# Reading an Antibody Interface on a Helix-Turn-Helix Domain

The target is a helix-turn-helix domain-containing protein from *Enterococcus cecorum*, a family best known for binding DNA. Its small helical surface sets acidic, basic and greasy side chains close together. A binder has to cover the nonpolar patches without leaving nearby charges unsatisfied. Which side chains can do both?

Target sequence: MIIDTEKIEKLLADETISAYEIESKSGVNRTILTKLRRGEAYLDNMTLKNLKKLMEYIEREKNTSGINI

Starting antibody Fv, heavy then light variable domain: VH: QVQLVQSGAEVKKPGSSVKVSCKASGGTFRNMALSWVRQAPGQGLEWMGGIIIITGTTNYAQKFQGRVTITADESTSTAYMELSSLRSEDTAVYYCARWPLRGTSPSKLRLYGMKIWGQGTTVTVSS VL: QSALTQPASVSASPGQSITISCTGTSSDVGRGDRISWYQQHPGKAPKLLIFDVTLRASGVSHRFSGSKSGNTASLTISGLQAEDEADYYCSSTSSSYITVFGTGTKVTVL

Backbone model:
């Protein structure tokens, strides 16, 4: 699996997608997502496991919901 | 919720300086990037410069280089813009605005548009 | 750095769609600089509508959409409403955080 931090950053920048929705569909804790969005944490601080979950979510959604990544 | 409250209106004589303040409340000031944008009467928006608080990095539009100084005081959560050698053409409303600031690491940050704006400060330069 | 070029004014009737262009150069808009769009009603501070070319800010109607082709970014307002009558500005932000606004477009709802 390839981790594309640009796609993850674009997902986090999209204010129309709540941290709650990302959590419910990816399994990544919304507290971590909120900290990332506030600049209180960085992608370099995330576990590989959580980065993979975000990538899987992004791939799953690009064909069904119109995530613009 | 982040708010930006600016200092009050000012009337200045040509050749003097003005220093406008922008106090942030809500959020963590150190994690902010702030810009100063002005708008002369009946004119468009003009970016003057900005500061990234956590790194202390400032950048200025070439037009204002040498006349503008942007600083920040973390103890009061306040940014300042000082414009020197004022002319009548500097008569404008001066806004501070906040960028969401995030990224991969402190050395790889992205700016995602100026989302939060102060109320504006009118500066009038007249004899 | 020159301001990005926008038409001075655009007008249309309620319910119609309009598109506002924002033309720069290959070194800013064309290079994929971060492009944003702002709405400003008279006497008010600007309001962020679109950032990163296509992303809507929170609370902004889906009637607003952004796109880019070559050296030109575009804002489209579909289903034009009376409250859309305002001034609109694009902006380009470089990797060194230098920002340039467009010349501005006055939208009139007929």
């Amino acid at each position: 699996m390839i981790i594309d931090t640009e796609k993850i950053e674009k997902l986090l920048a999209d204010e129309t997608i709540s941290a709650y929705e990302i959590e419910s569909k990816s399994g990544v804790n919304r507290t971590i997502l909120t900290k990332l969005r506030r600049g209180e944490a960085y992608l370099d601080n995330m576990t590989l496991k959580n980065l993979k979950k975000l990538m899987e979510y992004i791939e799953r959604e690009k064909n069904t919901s119109g995530i613009n990544i | 919720q982040v708010q930006l409250v600016q200092s009050g209106a000012e009337v200045k004589k040509p050749g003097s300086s003005v220093k406008v303040s922008c106090k942030a409340s809500g959020g963590t000031f150190r994690n902010m990037a702030l810009s100063w944008v002005r708008q002369a009467p009946g004119q468009g928006l003009e970016w003057m410069g900005g500061i990234i608080i956590i790194t202390g990095t400032t950048n200025y539009a070439q037009k204002f280089q040498g006349r503008v100084t942007i600083t920040a005081d973390e103890s009061t959560s306040t940014a300042y813009m000082e414009l020197s050698s004022l002319r009548s053409e500097d008569t404008a409303v001066y806004y501070c605005a906040r960028w969401p600031l995030r990224g991969t690491s402190p050395s790889k940050l992205r700016l995602y548009g100026m989302k939060i704006w102060g109320q504006g400060t009118t500066v009038t330069v007249s004899s | 750095q020159s301001a990005l070029t926008q038409p001075a004014s655009v007008s249309a009737s309620p319910g119609q769609s309009i598109t506002i262009s924002c033309t720069g150069t290959s070194s800013d808009v064309g290079r994929g600089d971060r492009i944003s769009w702002y709405q400003q009603h008279p006497g008010k501070a600007p309001k962020l509508l679109i950032f990163d070319v296509t992303l809507r800010a929170s609370g902004v109607s889906h009637r607003f959409s952004g796109s880019k082709s070559g050296n030109t970014a575009s804002l489209t307002i579909s289903g034009l409403q009376a409250e859309d009558e305002a001034d609109y500005y694009c902006s380009s932000t470089s990797s060194s955080y230098i920002t340039v606004f467009g010349t501005g477009t006055k939208v009139t709802v007929l």

H: and L: mark the binder's heavy and light chains, and residues called "target" belong to the antigen. Numbers run sequentially along each chain. Structures and outcomes alike come from a prediction model's view of the interface; none is a laboratory measurement.

## 1. H:T28I

Q: The starting design is the current lead. H:T28 lies in CDR-H1. What happens when isoleucine replaces this small polar residue?

A: The replacement is predicted to be neutral, and the starting design stays the current lead. Neither version gives a reliable modelled arrangement on the target, so there are no contacts to explain the result. The variant says little about what position 28 does once docked.

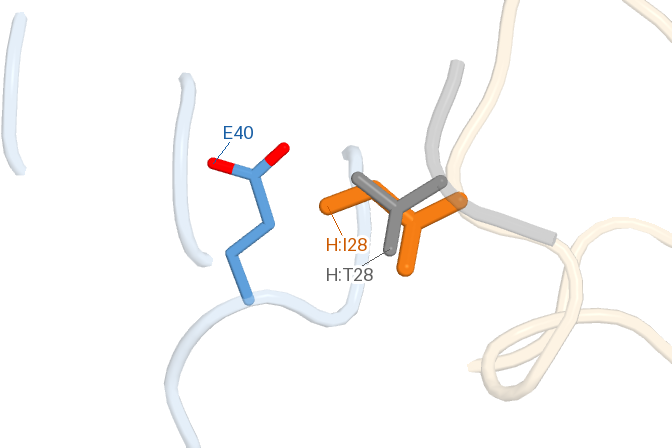
H:T28I near target E40, with the old side chain in gray, the new one in orange and the target's residues in blue. Throughout, dashed lines are the polar contacts of just the one model drawn; the text goes by what most predictions agree on, which may be fewer bonds.

## 2. H:P100Q with H:R102I

Q: Two CDR-H3 residues change together: proline to glutamine and arginine to isoleucine. How does the pair fare?

A: It is predicted to bind far more tightly, and both replacements carry forward in the new current lead. The starting design has no dependable contacts here. Now H:Q100 touches target A13 and its side chain hydrogen-bonds to target E15, while H:I102 packs against target E9, L12, A13 and R37. Greasy isoleucine probably suits the L12 and A13 patch better than a charged arginine, but the pair cannot be split into separate contributions.

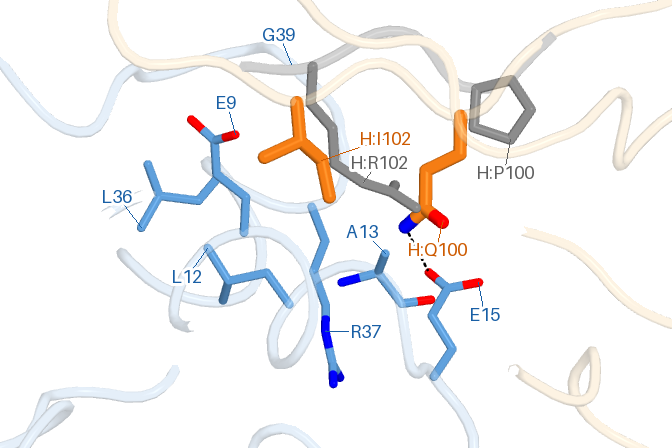
H:P100Q and H:R102I, drawn with target residues including E9, L12, A13, E15 and R37.

## 3. H:N31K with H:G103D

Q: A lysine enters CDR-H1 and an aspartate enters CDR-H3. What does the model make of them?

A: Predicted affinity decreases sharply, so the current lead is unchanged. In the lead, H:N31 lies against target G39 and E40, and H:G103 pairs backbone to backbone with target L43. With both replacements, the model no longer finds a trustworthy arrangement. Adding charge and bulk at glycine 103 may be disruptive, though the lysine changes too and blame cannot be assigned.

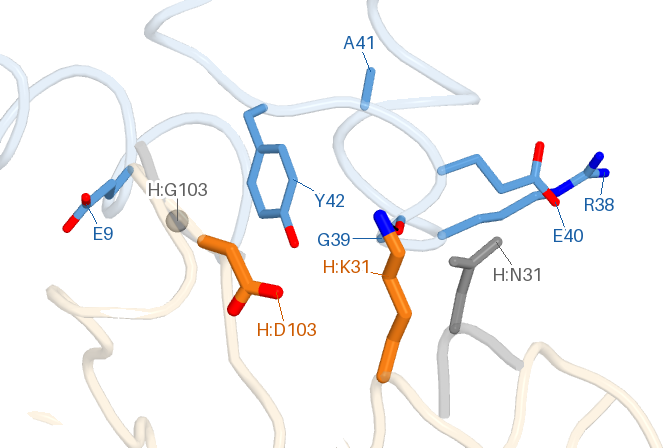
H:N31K and H:G103D, drawn with target residues including E9, G39, E40 and Y42.

## 4. L:F51Y

Q: L:F51 is a framework residue beside the light chain's second loop. Does tyrosine, which adds a hydroxyl to the ring, serve as well?

A: This variant is predicted to bind more weakly, and the lead stays. L:F51 packs on target A13. L:Y51 keeps that contact and adds side-chain hydrogen bonds to the backbone of target A13 and E15, so the local contacts do not explain the loss. Elsewhere, H:T104 gives up its packing on target T5 and L43. One possible reason is that the extra polar group suits this spot less well than a plain aromatic ring.

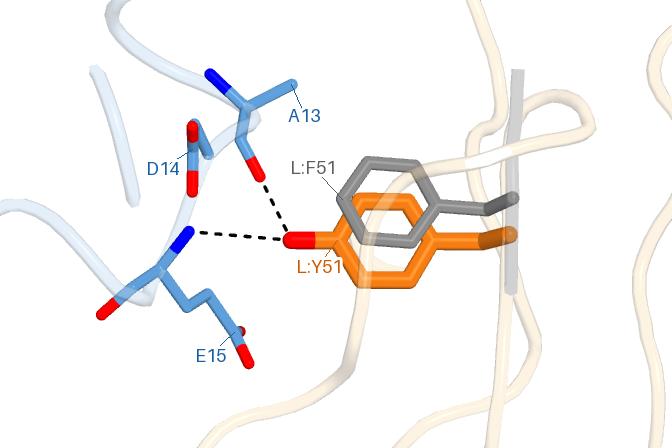
L:F51Y beside target A13, D14 and E15.

## 5. H:R110S

Q: In CDR-H3, a long, positively charged arginine becomes a short, neutral serine. What is the cost?

A: None to speak of: the replacement is predicted to be neutral, and it is not carried forward. H:R110 forms salt bridges with target E6 and E9, whereas H:S110 keeps only a hydrogen bond to E9. The remaining polar contact may be enough, since losing the positive charge brings no clear penalty.

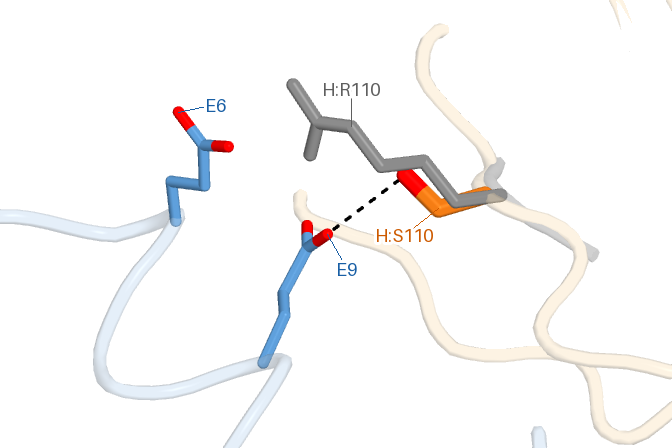
H:R110S facing target E6 and E9.

## 6. H:Q100S with L:S95R

Q: CDR-H3 loses a glutamine to serine while CDR-L3 gains an arginine. Where does this leave the design?

A: The pair is predicted to be strongly deleterious, and the current lead holds. H:Q100 packs on target A13 and hydrogen-bonds to target E15; the shorter H:S100 makes only slight contact with E15. Position 95 of the light chain has no lasting target contact before or after. Serine's reduced reach is a plausible cause, but the arginine has not been tested alone.

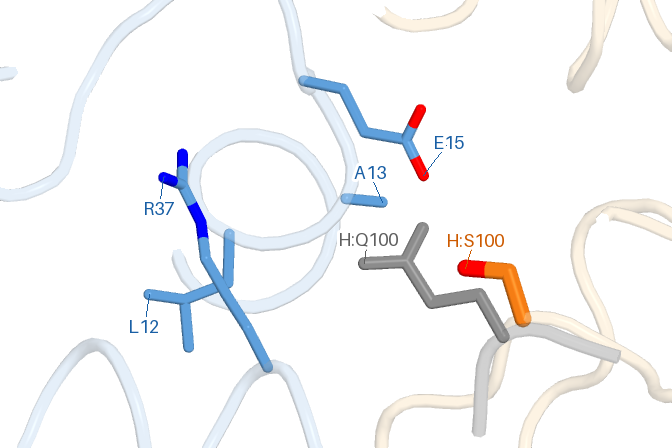
H:Q100S, drawn with target L12, A13, E15 and R37.

## 7. H:T104I with L:R56L

Q: A CDR-H3 threonine becomes isoleucine, and a CDR-L2 arginine becomes leucine. Does trading polarity for grease matter?

A: Predicted affinity is about the same, and neither replacement is kept. H:T104 packs on target T5 and L43, and its backbone bonds to target E9 and D44. H:I104 packs on E9 and pairs through its backbone with L43 and D44. L:R56 has only a light contact with target D14 and T16, and L:L56 only a light one with T16. The surviving backbone pairing may help the pair break even.

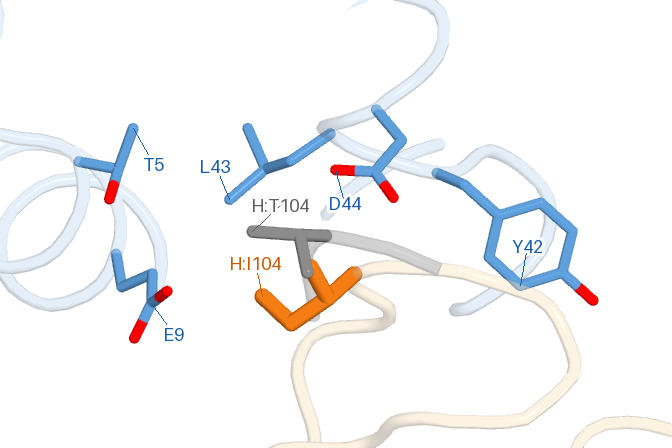
H:T104I, drawn with target residues including T5, E9, L43 and D44.

## 8. L:D52Y

Q: L:D52 is an acidic residue in CDR-L2. What follows when a large, neutral aromatic takes its place?

A: The variant is predicted to bind much more weakly, leaving the lead as it was. L:D52 forms a salt bridge with target K10; L:Y52 can only pack against that lysine. Losing a negative charge opposite a positive one is the likeliest reason. H:N31 also loses its packing on target E40, and H:I102 its packing on target E9.

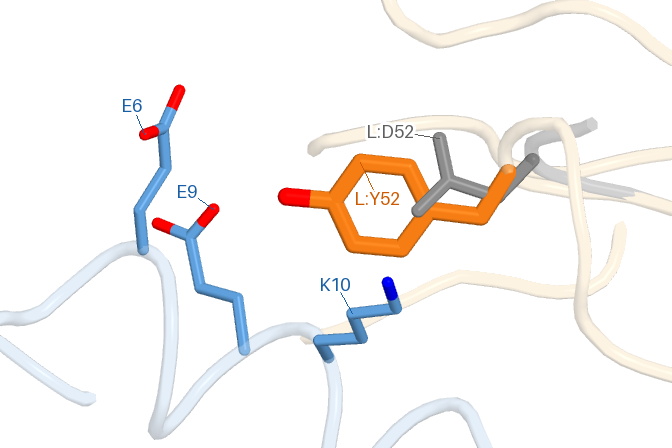
L:D52Y, drawn with target E6, E9 and K10.

## 9. H:S105V with H:R110Y

Q: Two more CDR-H3 positions change: serine to valine, and arginine to tyrosine. What is the verdict?

A: Strongly deleterious, according to the prediction; the lead does not move. H:S105 makes slight contact with target Y42 and D44, and H:V105 packs on D44. H:R110 bridges to target E6 and E9, while H:Y110 only packs on E9. Since H:R110S is neutral, loss of the salt bridges alone is a poor explanation. Greasy valine beside acidic D44 may be a mismatch, but the two replacements remain entangled.

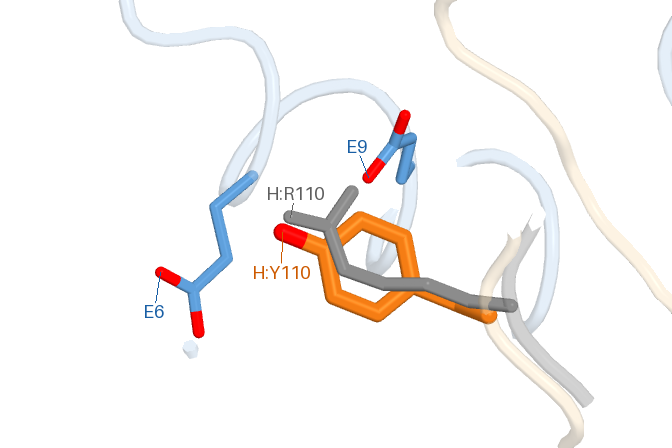
H:R110Y facing target E6 and E9.

## 10. H:T28A with H:N31L

Q: Both CDR-H1 positions lose their polar side chains. Can nonpolar ones stand in?

A: Not on this evidence: predicted affinity decreases, and the lead is retained. H:T28 hydrogen-bonds to target E40 in the lead, but H:A28 has no lasting contact. H:N31 packs on target G39 and E40, and H:L31 keeps only E40. Neither new side chain can hydrogen-bond, which plausibly hurts beside an acidic residue, although the two effects are not separated.

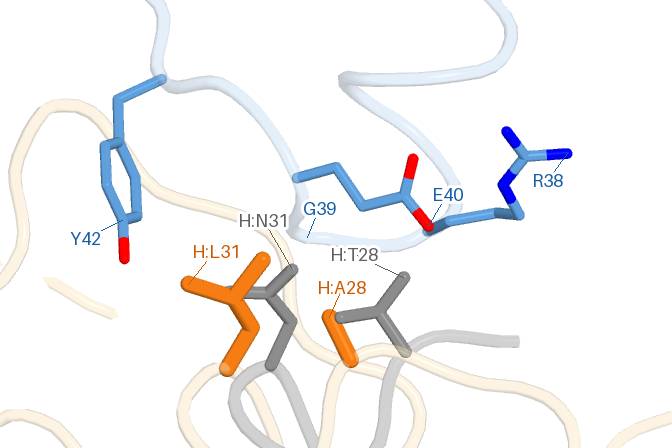
H:T28A and H:N31L, drawn with target R38, G39, E40 and Y42.

## 11. H:I102F

Q: H:I102 sits in CDR-H3. Is a larger, aromatic greasy residue an improvement?

A: The replacement is predicted to be deleterious, so isoleucine stays. H:I102 packs on target E9, L12, A13 and R37; H:F102 keeps the first three and loses R37. New contacts appear elsewhere, including a salt bridge from L:R34 to target E6, yet they do not rescue the variant. Phenylalanine's greater size may fit this patch less well.

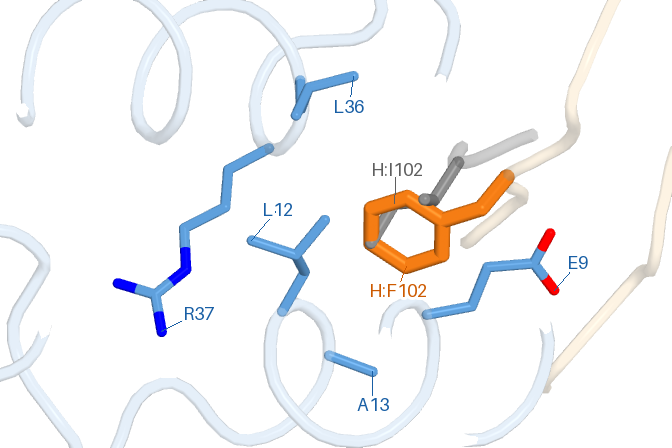
H:I102F, drawn with target E9, L12, A13, L36 and R37.

## 12. H:G103A

Q: The CDR-H3 glycine gains a single methyl group. Does so small a change register?

A: Yes: the variant is predicted to bind more tightly, and H:A103 joins the new current lead. The backbone pairing with target L43 survives, and the alanine now packs on target Y42. The side chains of H:N31 and H:Q100 also gain hydrogen bonds to the backbone of target G39 and A13, respectively. A small nonpolar group probably adds contact without crowding.

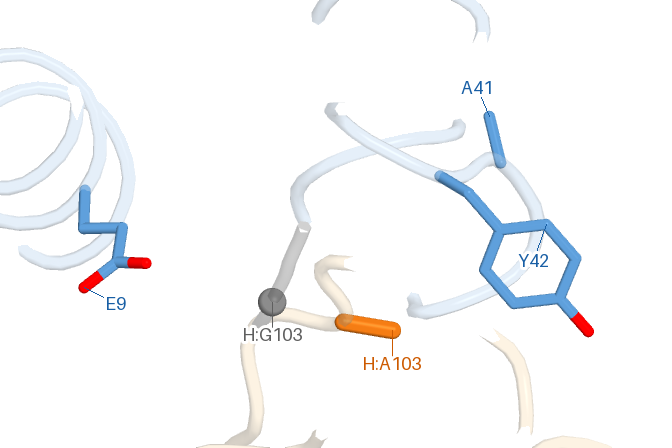
H:G103A, drawn with target E9, A41 and Y42.

## 13. H:N31S

Q: CDR-H1 asparagine is shortened to serine. What changes?

A: The outcome is predicted to be neutral, and asparagine remains in the lead. H:N31 packs on target G39 and E40 and hydrogen-bonds to the backbone of G39. H:S31 makes only light contact with target R38, G39 and E40, and H:R98 loses its hydrogen bond to R38's backbone. These losses would suggest a penalty, so the contacts do not explain the tie.

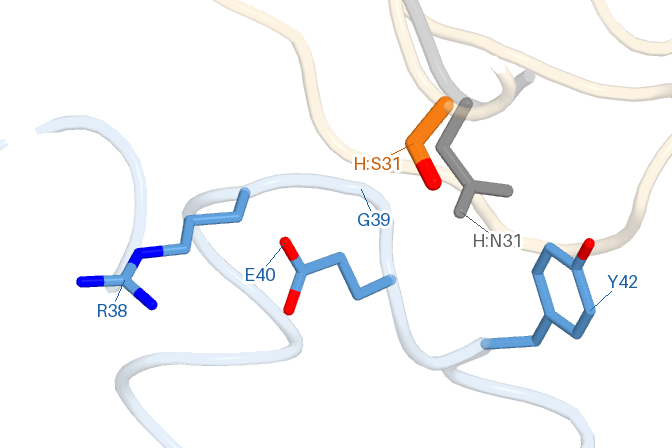
H:N31S, drawn with target R38, G39, E40 and Y42.

## 14. H:Q100T with H:T104V

Q: Two CDR-H3 residues are replaced, glutamine by threonine and threonine by valine. How does the pair compare?

A: It is predicted to bind more weakly, and the lead stands. H:Q100 hydrogen-bonds to the backbone of target A13, while H:T100 bonds to target E15 instead. H:T104 hydrogen-bonds to target E9; H:V104 merely packs there, though its backbone pairing with target L43 and D44 persists. Valine's missing hydroxyl may contribute, but the pair hides each share.

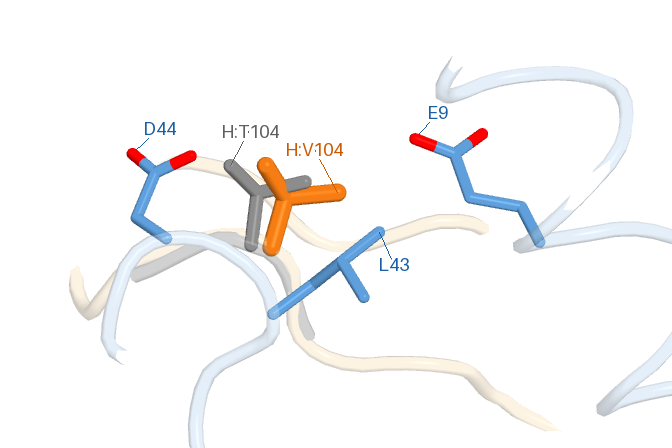
H:T104V, drawn with target E9, L43 and D44.

## 15. L:S58Y

Q: In CDR-L2, a small serine becomes a bulky tyrosine. Does size help?

A: The replacement is predicted to be neutral, and serine is kept. Both L:S58 and L:Y58 pack on target E15, so the added ring brings no clear advantage.

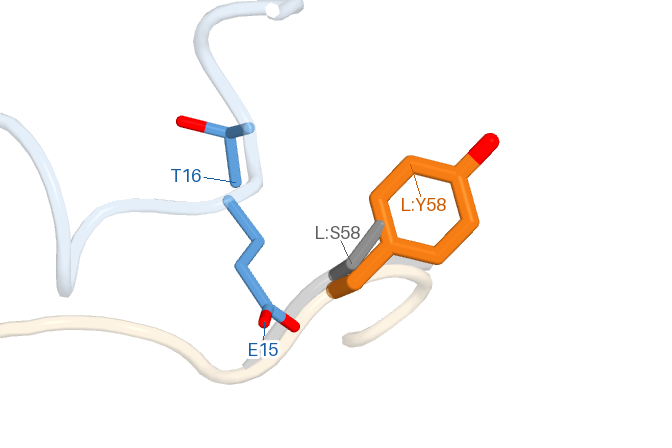
L:S58Y beside target E15 and T16.

## The overall best

The best design is the lead from the H:G103A variant. It carries H:P100Q, H:R102I and H:G103A, and is predicted to bind far more tightly than the starting design.

Final antibody Fv, heavy then light variable domain: VH: QVQLVQSGAEVKKPGSSVKVSCKASGGTFRNMALSWVRQAPGQGLEWMGGIIIITGTTNYAQKFQGRVTITADESTSTAYMELSSLRSEDTAVYYCARWQLIATSPSKLRLYGMKIWGQGTTVTVSS VL: QSALTQPASVSASPGQSITISCTGTSSDVGRGDRISWYQQHPGKAPKLLIFDVTLRASGVSHRFSGSKSGNTASLTISGLQAEDEADYYCSSTSSSYITVFGTGTKVTVL

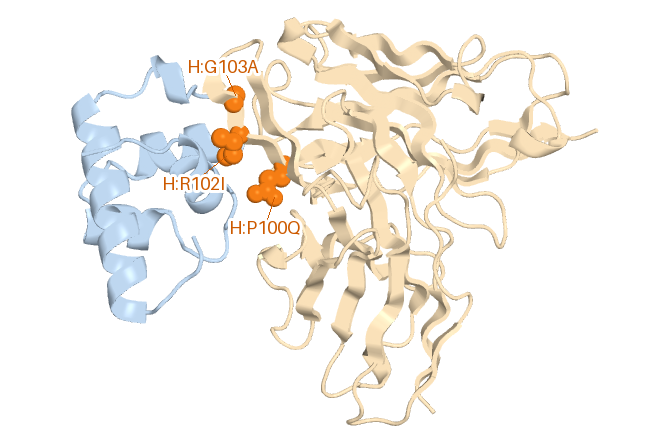
The whole final complex, with the target in pale blue, the binder in pale orange and the side chains that differ from the start as orange spheres.

## What this target wants from a binder

Q: Which positions carry the modelled interface, and what does each need?

A: CDR-H3 carries most of it. The predictions favor isoleucine at H:102, against target L12 and L43, over the larger phenylalanine. At H:103 they favor a small residue: alanine beats glycine, while aspartate appears only in a failed pair. Glutamine at H:100 looks useful for reaching target A13, since serine and threonine both occur in weaker pairs, though neither is tested alone.

Around the edge, polarity and charge matter unevenly. In CDR-H1, polar residues at H:28 and H:31 suit target G39 and E40, and serine is tolerated at H:31. On the light chain, the predictions favor phenylalanine at L:51 and aspartate at L:52, whose salt bridge with target K10 appears in the earlier lead but not among the final contacts. H:R110 faces target E9, yet serine does as well there.

What to avoid, then, is removing the acid at L:52, enlarging H:102, or placing charge and bulk at H:103, the last with less certainty. Whether any of these designs truly binds remains unknown.